The surface covered by this minibinder was a helical face with flanking loops on a D-Ala-D-Ala carboxypeptidase family metallohydrolase from Cetobacterium. The 66-residue binder lay across it with its first two helices and the loop between them.

Target sequence: MNKKISNYFSEKESIKSSTGDRLGIKNVVPENLKKIVAYTAARMDTVRLFLNVPCTVNSFYRNLQLNNAVGGSKTSDHMNGRAIDFVPVGMNLREAYNKIKNSGLSYDQLIIYPNQRFIHISFKDDITTERKMAFEK

Starting binder: MTAEIDEIQAQVFKETLLRGPLSQEQKQAFAKAVREQRKEHRRLRGEPSEEKDEADAEELQAIVNQ

Nothing was measured here: the complexes were modelled, and each effect on binding was estimated by computation from those models.

At the start, binder helix 1 paired E4 with target K35 in a salt bridge, set I8 against target A38 and Y39, and placed V12 on target Y39, A42 and R43. Helix 2 added F30 on target L49 and hydrogen bonds from Q26 and Q37 to the target backbone. Each mutant was made from the best design so far, called the parent sequence. Residues below are the binder's unless marked as the target's.

E4R+Q9F was disfavored by the calculation. E4 had offered a negative charge to target K35, and Q9 had hydrogen bonded to target N7. Arginine could repel the lysine and phenylalanine cannot make that hydrogen bond, but the mutant had no reliable pose in which to check either idea.

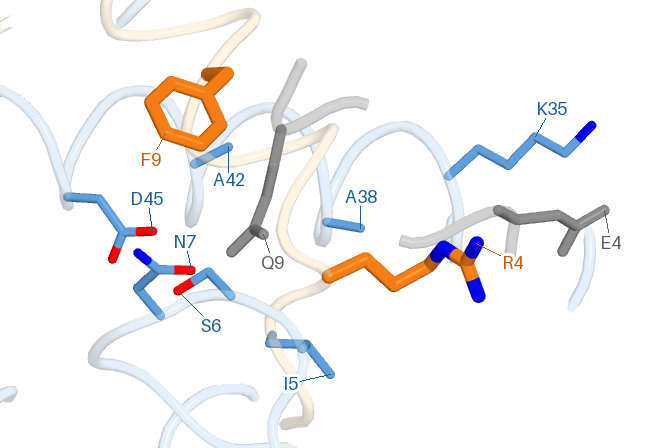
Q9F and E4R are laid onto the parent pose near target S6, N7 and K35, with old side chains gray, new ones orange and target residues blue. Here and below, any dashes link polar atoms that lie close in one sampled model; a bond that most other predictions lack is treated as absent in the text.

Predicted affinity was lower for E4Q+I8T+Q26K. These mutations removed the charge facing target K35, shrank the hydrophobic group on target A38 and Y39, and replaced the glutamine bonded to the backbone of target F50. Any of them could have mattered, and the binder's placement was uncertain.

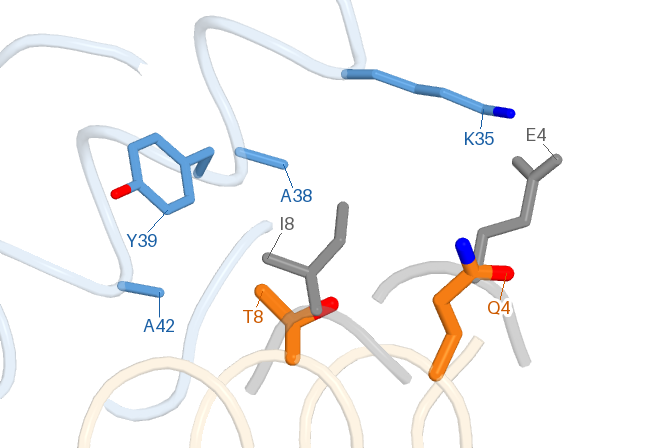
I8T and E4Q are shown with target K35, A38, Y39 and A42.

M1Q+Q9N was favored and became the parent sequence. Q1 grazed target E11 and K34, whereas methionine had made no lasting contact. The shorter amide at position 9 gave up the hydrogen bond to target N7 and only brushed that area. Such faint contacts did not explain the gain.

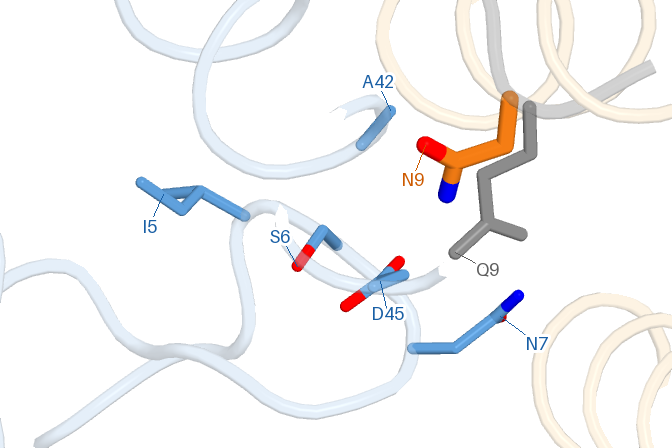
Q9N is shown beside target I5, S6, N7 and A42.

With G20A+V34I+Q37L, predicted affinity was much higher, and all three mutations joined the parent sequence. Q37 had by then been touching target N7 and hydrogen bonding to the backbone of target S6. Leucine instead nestled against target N7, Y8 and L49, while A20 in the loop and I34 in helix 2 made only light contacts. The binder shifted, bringing F13 onto target T46 and L49 and L22 onto target G104. A hydrophobic cluster around target L49 plausibly outweighed the lost hydrogen bond, although no single mutation could be credited.

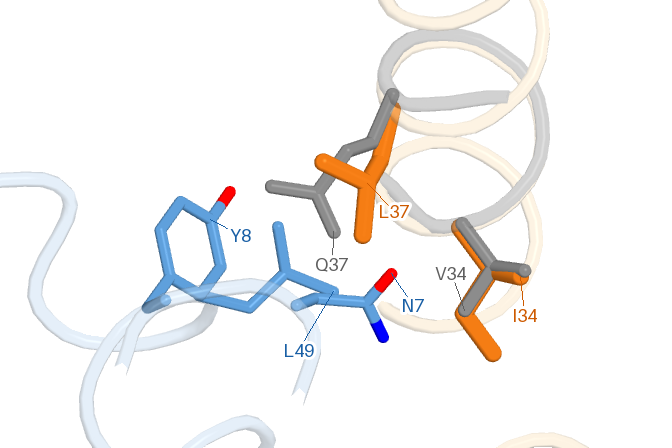
Q37L and V34I appear with target N7, Y8 and L49, the old binder laid onto the new pose.

The calculation strongly disfavored P21N+P48A. P21 had rested against target G104 and K132, while N21 made a backbone hydrogen bond to target G104. Q26 lost its bond to target S103, and A33 left target L49. Position 48 had no steady contact either way. Proline restricts the backbone, so either replacement may have loosened a loop.

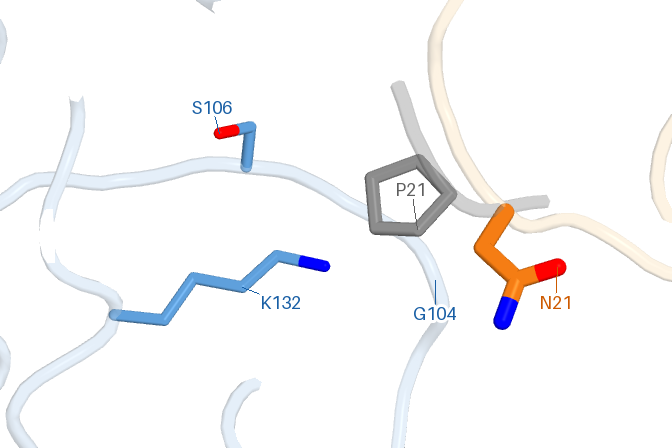
P21N is shown near target G104, S106 and K132.

V12I+P21N+N65D had much lower predicted affinity. I12 kept valine's three partners, N21 only skimmed target S103 and G104, and D65 stayed out of the interface. Although N9 gained a hydrogen bond to target D45, the E4 salt bridge and the contact of I8 with target A38 disappeared, suggesting that the start of helix 1 sat less well.

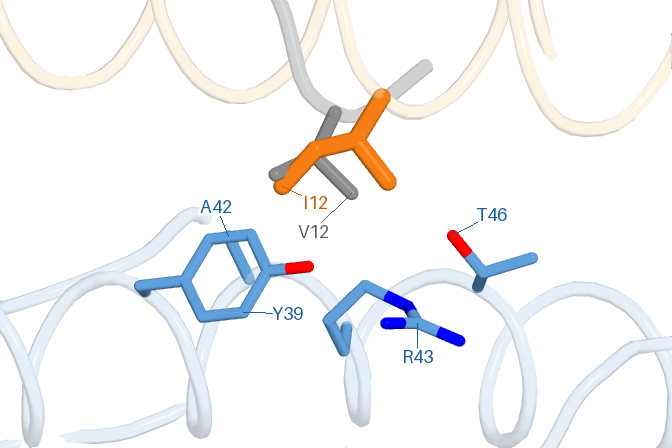
V12I is shown against target Y39, A42, R43 and T46.

I8T+N9A+L37V was heavily disfavored. All three side chains became smaller. T8 held target Y39 but lost target A38, A9 no longer rested on target S6, and V37 met target K4 and N7 without reaching target Y8 or L49. The binder moved and F13 came off target T46 and L49, consistent with too little nonpolar bulk to hold the cluster together.

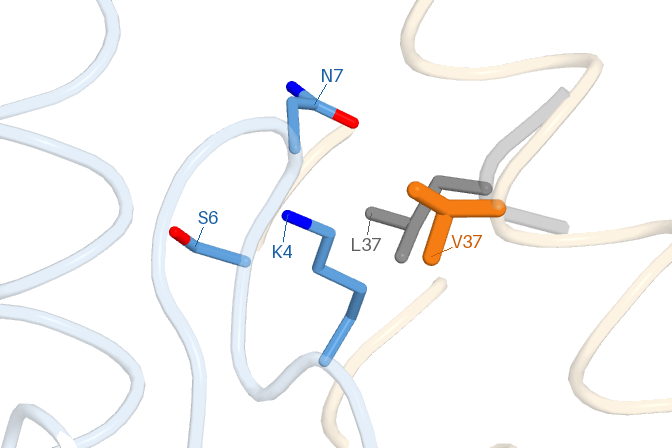
L37V appears with target K4, S6 and N7, the old binder laid onto the new pose.

Predicted affinity fell sharply with E4A+E15V+A33R. Alanine could not keep the salt bridge to target K35, though V15 made firmer contact with target I127 than glutamate had. A33 had sat on target L49, whereas the long arginine lay against target N7 and Y8. The pose shifted and F13 lost target T46 and L49, so both lost charge pairing and crowding may have contributed.

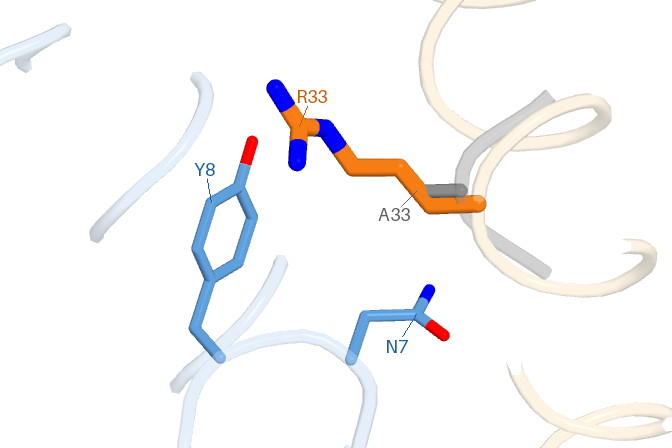
A33R appears with target N7 and Y8, the old binder laid onto the new pose.

E15K+Q26L+L37F was strongly disfavored by the calculation. K15 leaned on target I127, but L26 could not make glutamine's hydrogen bond to the backbone of target S103. F37 lay along target residues K4 to N7, leaving target Y8 and L49, and F13 lost target T46 and L49 as the binder shifted. The ring may have been too large for leucine's place.

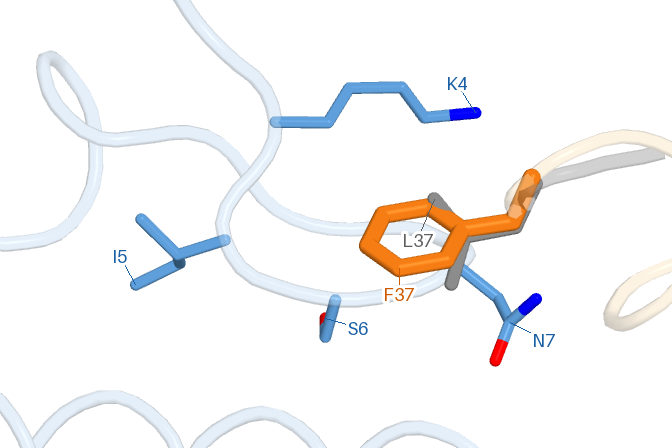
L37F appears with target K4, I5, S6 and N7, the old binder laid onto the new pose.

For I5L+A33V+L37F, predicted affinity was far lower. L5 preserved the contact with target I5, but V33 exchanged target L49 for target N7 and Y8, and F37 again lay along that loop. With F13 also displaced, three side chains had left target L49. Shape seemed to matter here, since all the replacements were hydrophobic.

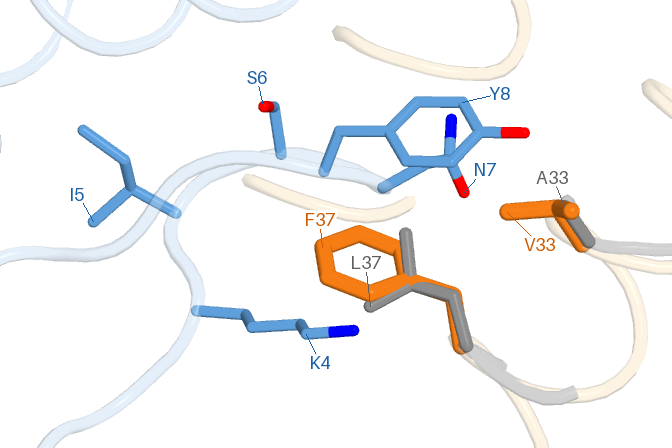
L37F and A33V appear with target residues K4 to Y8, the old binder laid onto the new pose.

N9L+P21L+A33I was disfavored by a wide margin. The binder adopted a different pose, with position 9 moving from target S6 to target Y39 and A42. L21 traded proline's packing for a backbone hydrogen bond to target S103, and I33 merely grazed target N7. The added hydrophobic bulk apparently did not fit the parent arrangement.

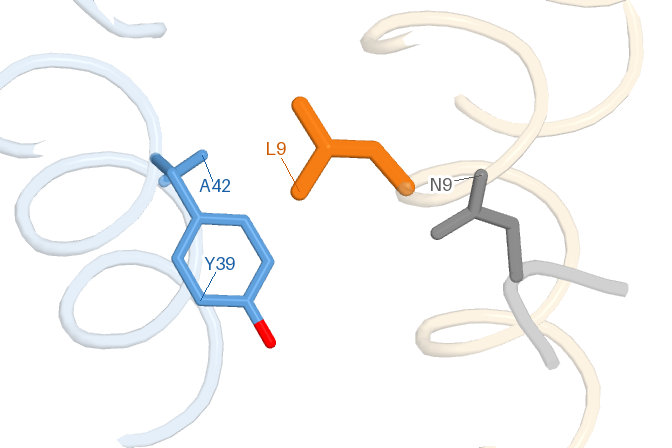
N9L appears with target Y39 and A42, the old binder laid onto the new pose.

V12R+Q26R gave much lower predicted affinity. No dependable pose emerged, so the new contacts were unknown. Valine had fitted against target Y39, A42 and R43, where arginine would probably be crowded and face a like charge. The glutamine bonded to target S103 was also gone.

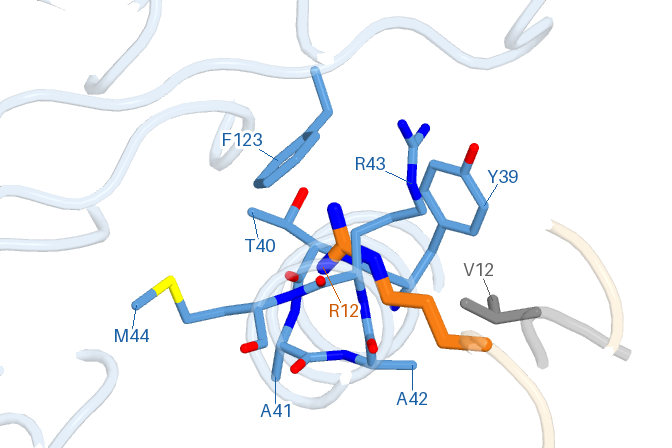
V12R is laid onto the parent pose near target Y39, A42, R43 and F123.

The calculation heavily disfavored V12I+P48A. Of valine's three partners, I12 retained only target R43, while position 48 remained outside the interface. Helix 1 settled differently, with I5 moving from target I5 to target A38 and I8 losing target A38. One extra carbon at position 12 may have been enough, although an indirect effect of P48A could not be excluded.

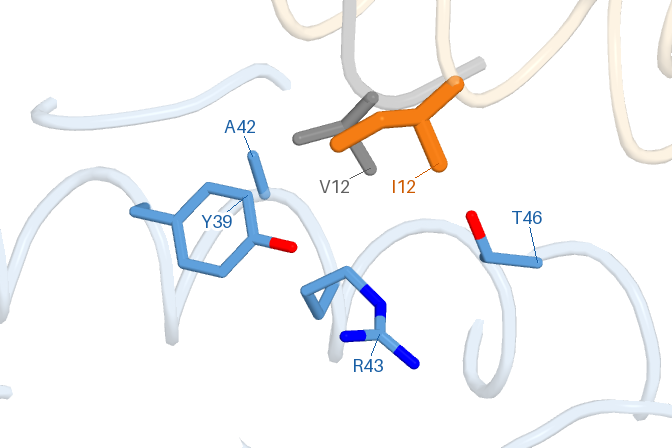
V12I is drawn with target Y39, A42, R43 and T46.

Predicted affinity was far lower for V12Y+A20M+F30Y. The binder could not be placed with confidence. Tyrosine was probably too large for valine's site, and Y30 added a hydroxyl to a ring that had lain on target T46 and L49. Neither effect could be separated from that of the larger loop residue at position 20.

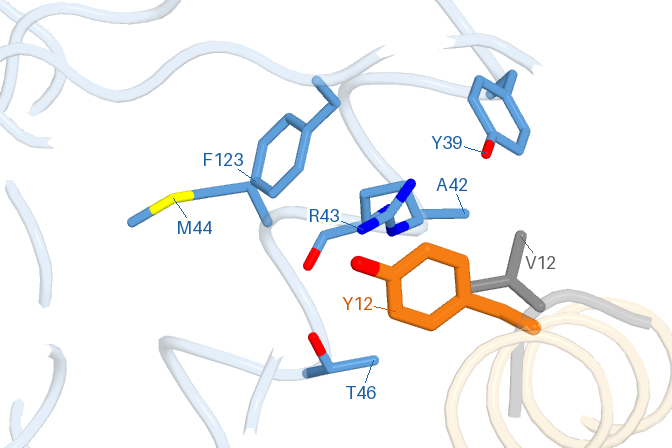
V12Y is laid onto the parent pose near target Y39, A42, R43 and T46.

I8M+L37K was strongly disfavored. Methionine kept isoleucine's contacts with target A38 and Y39 and added target K35. Lysine, however, held only target Y8 of leucine's three partners, and F13 lost target T46 and L49. A charge at the edge of the hydrophobic cluster looked the likelier cause, though it was not tested alone.

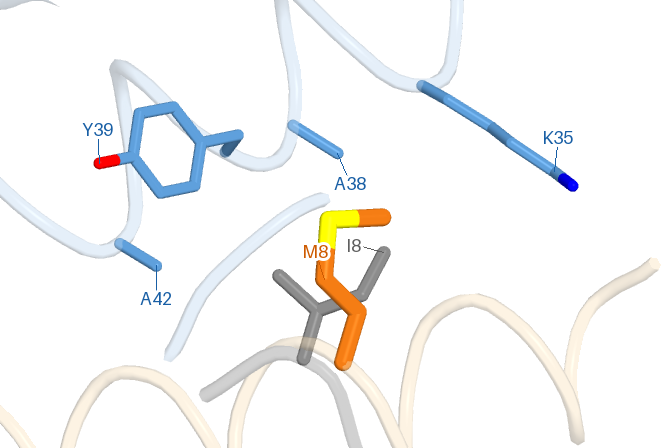
I8M is shown with target K35, A38, Y39 and A42.

F13Y+R19V+A20H lowered predicted affinity greatly. Y13 hydrogen bonded to target N7 and D45 but gave up target L49, as did A33. V19 scarcely reached target I127, on which arginine had rested, while H20 lay against target L105, S106 and I127 and bonded to the backbone of target S106. The new polar contacts seemingly failed to repay the lost packing, perhaps because polar groups must shed water to enter an interface.

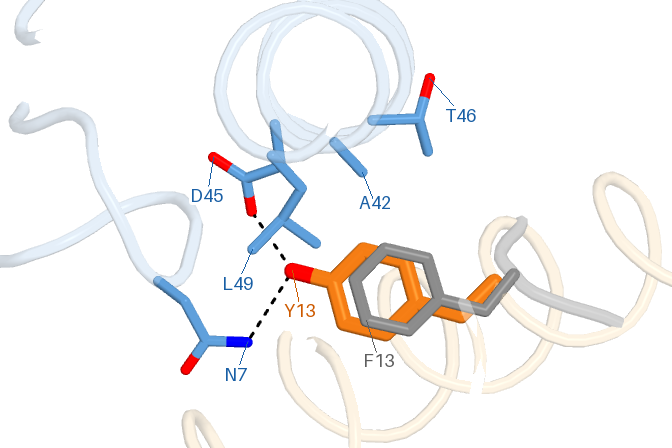
F13Y is shown among target N7, D45, T46 and L49.

I5S+V12I was disfavored by a large margin. Serine kept only a trace of the contact with target I5. I12 retained valine's partners, but the binder shifted and I8 lost target A38 and Y39. Every mutant containing V12I had lost the contact between I8 and target A38, which suggested that isoleucine nudged the preceding helical turn out of place.

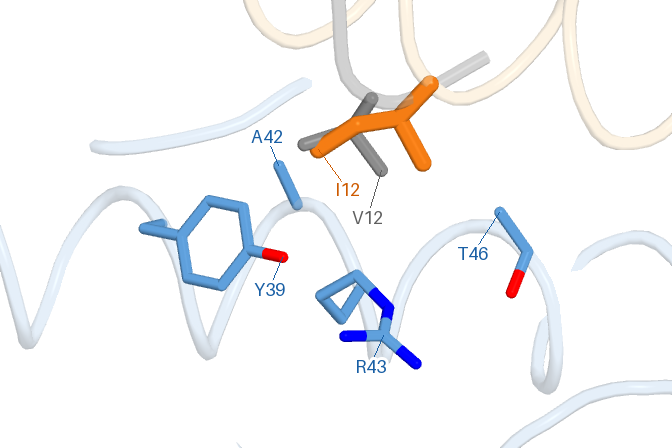
V12I is shown beside target Y39, A42, R43 and T46.

With E4F+R19G, predicted affinity was much lower. The mutations removed the charge paired with target K35 and the side chain lying on target I127, and glycine also tends to destabilize helices. Helix 1 may have lost its hold at both ends, but there was no trustworthy pose to confirm this.

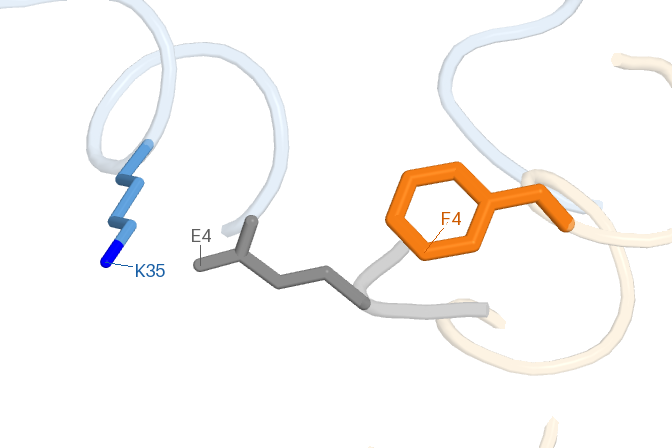
E4F is laid onto the parent pose beside target K35.

The best design overall carried M1Q+Q9N+G20A+V34I+Q37L. It had a confidently modelled interface and much higher predicted affinity than the starting binder.

Its sequence: QTAEIDEINAQVFKETLLRAPLSQEQKQAFAKAIRELRKEHRRLRGEPSEEKDEADAEELQAIVNQ

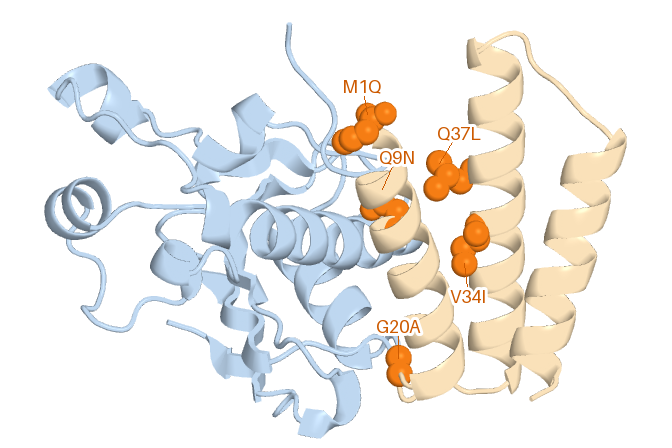
The whole complex is shown with the target pale blue, the binder pale orange and side chains that differ from the start as orange spheres.

On this target, the predictions favored a closely fitted hydrophobic cluster around target L49, built from phenylalanines at 13 and 30, a small alanine at 33 and a leucine at 37 that also reached target N7 and Y8. Along helix 1 they favored an acidic residue at 4 facing target K35, isoleucines at 5 and 8, a short amide at 9 and a compact valine at 12 against target Y39, A42 and R43. The other edge was held by R19 on target I127, P21 and L22 around target G104, and Q26 bonded to the backbone of target S103.

Because mutations always came in groups, these preferences for single positions remained inferences. The calculation consistently disfavored mutants that enlarged position 12 or 33, removed E4 or P21, or made L37 smaller, aromatic or charged. Extra hydrogen bonds did not rescue mutants that had lost packing on target L49.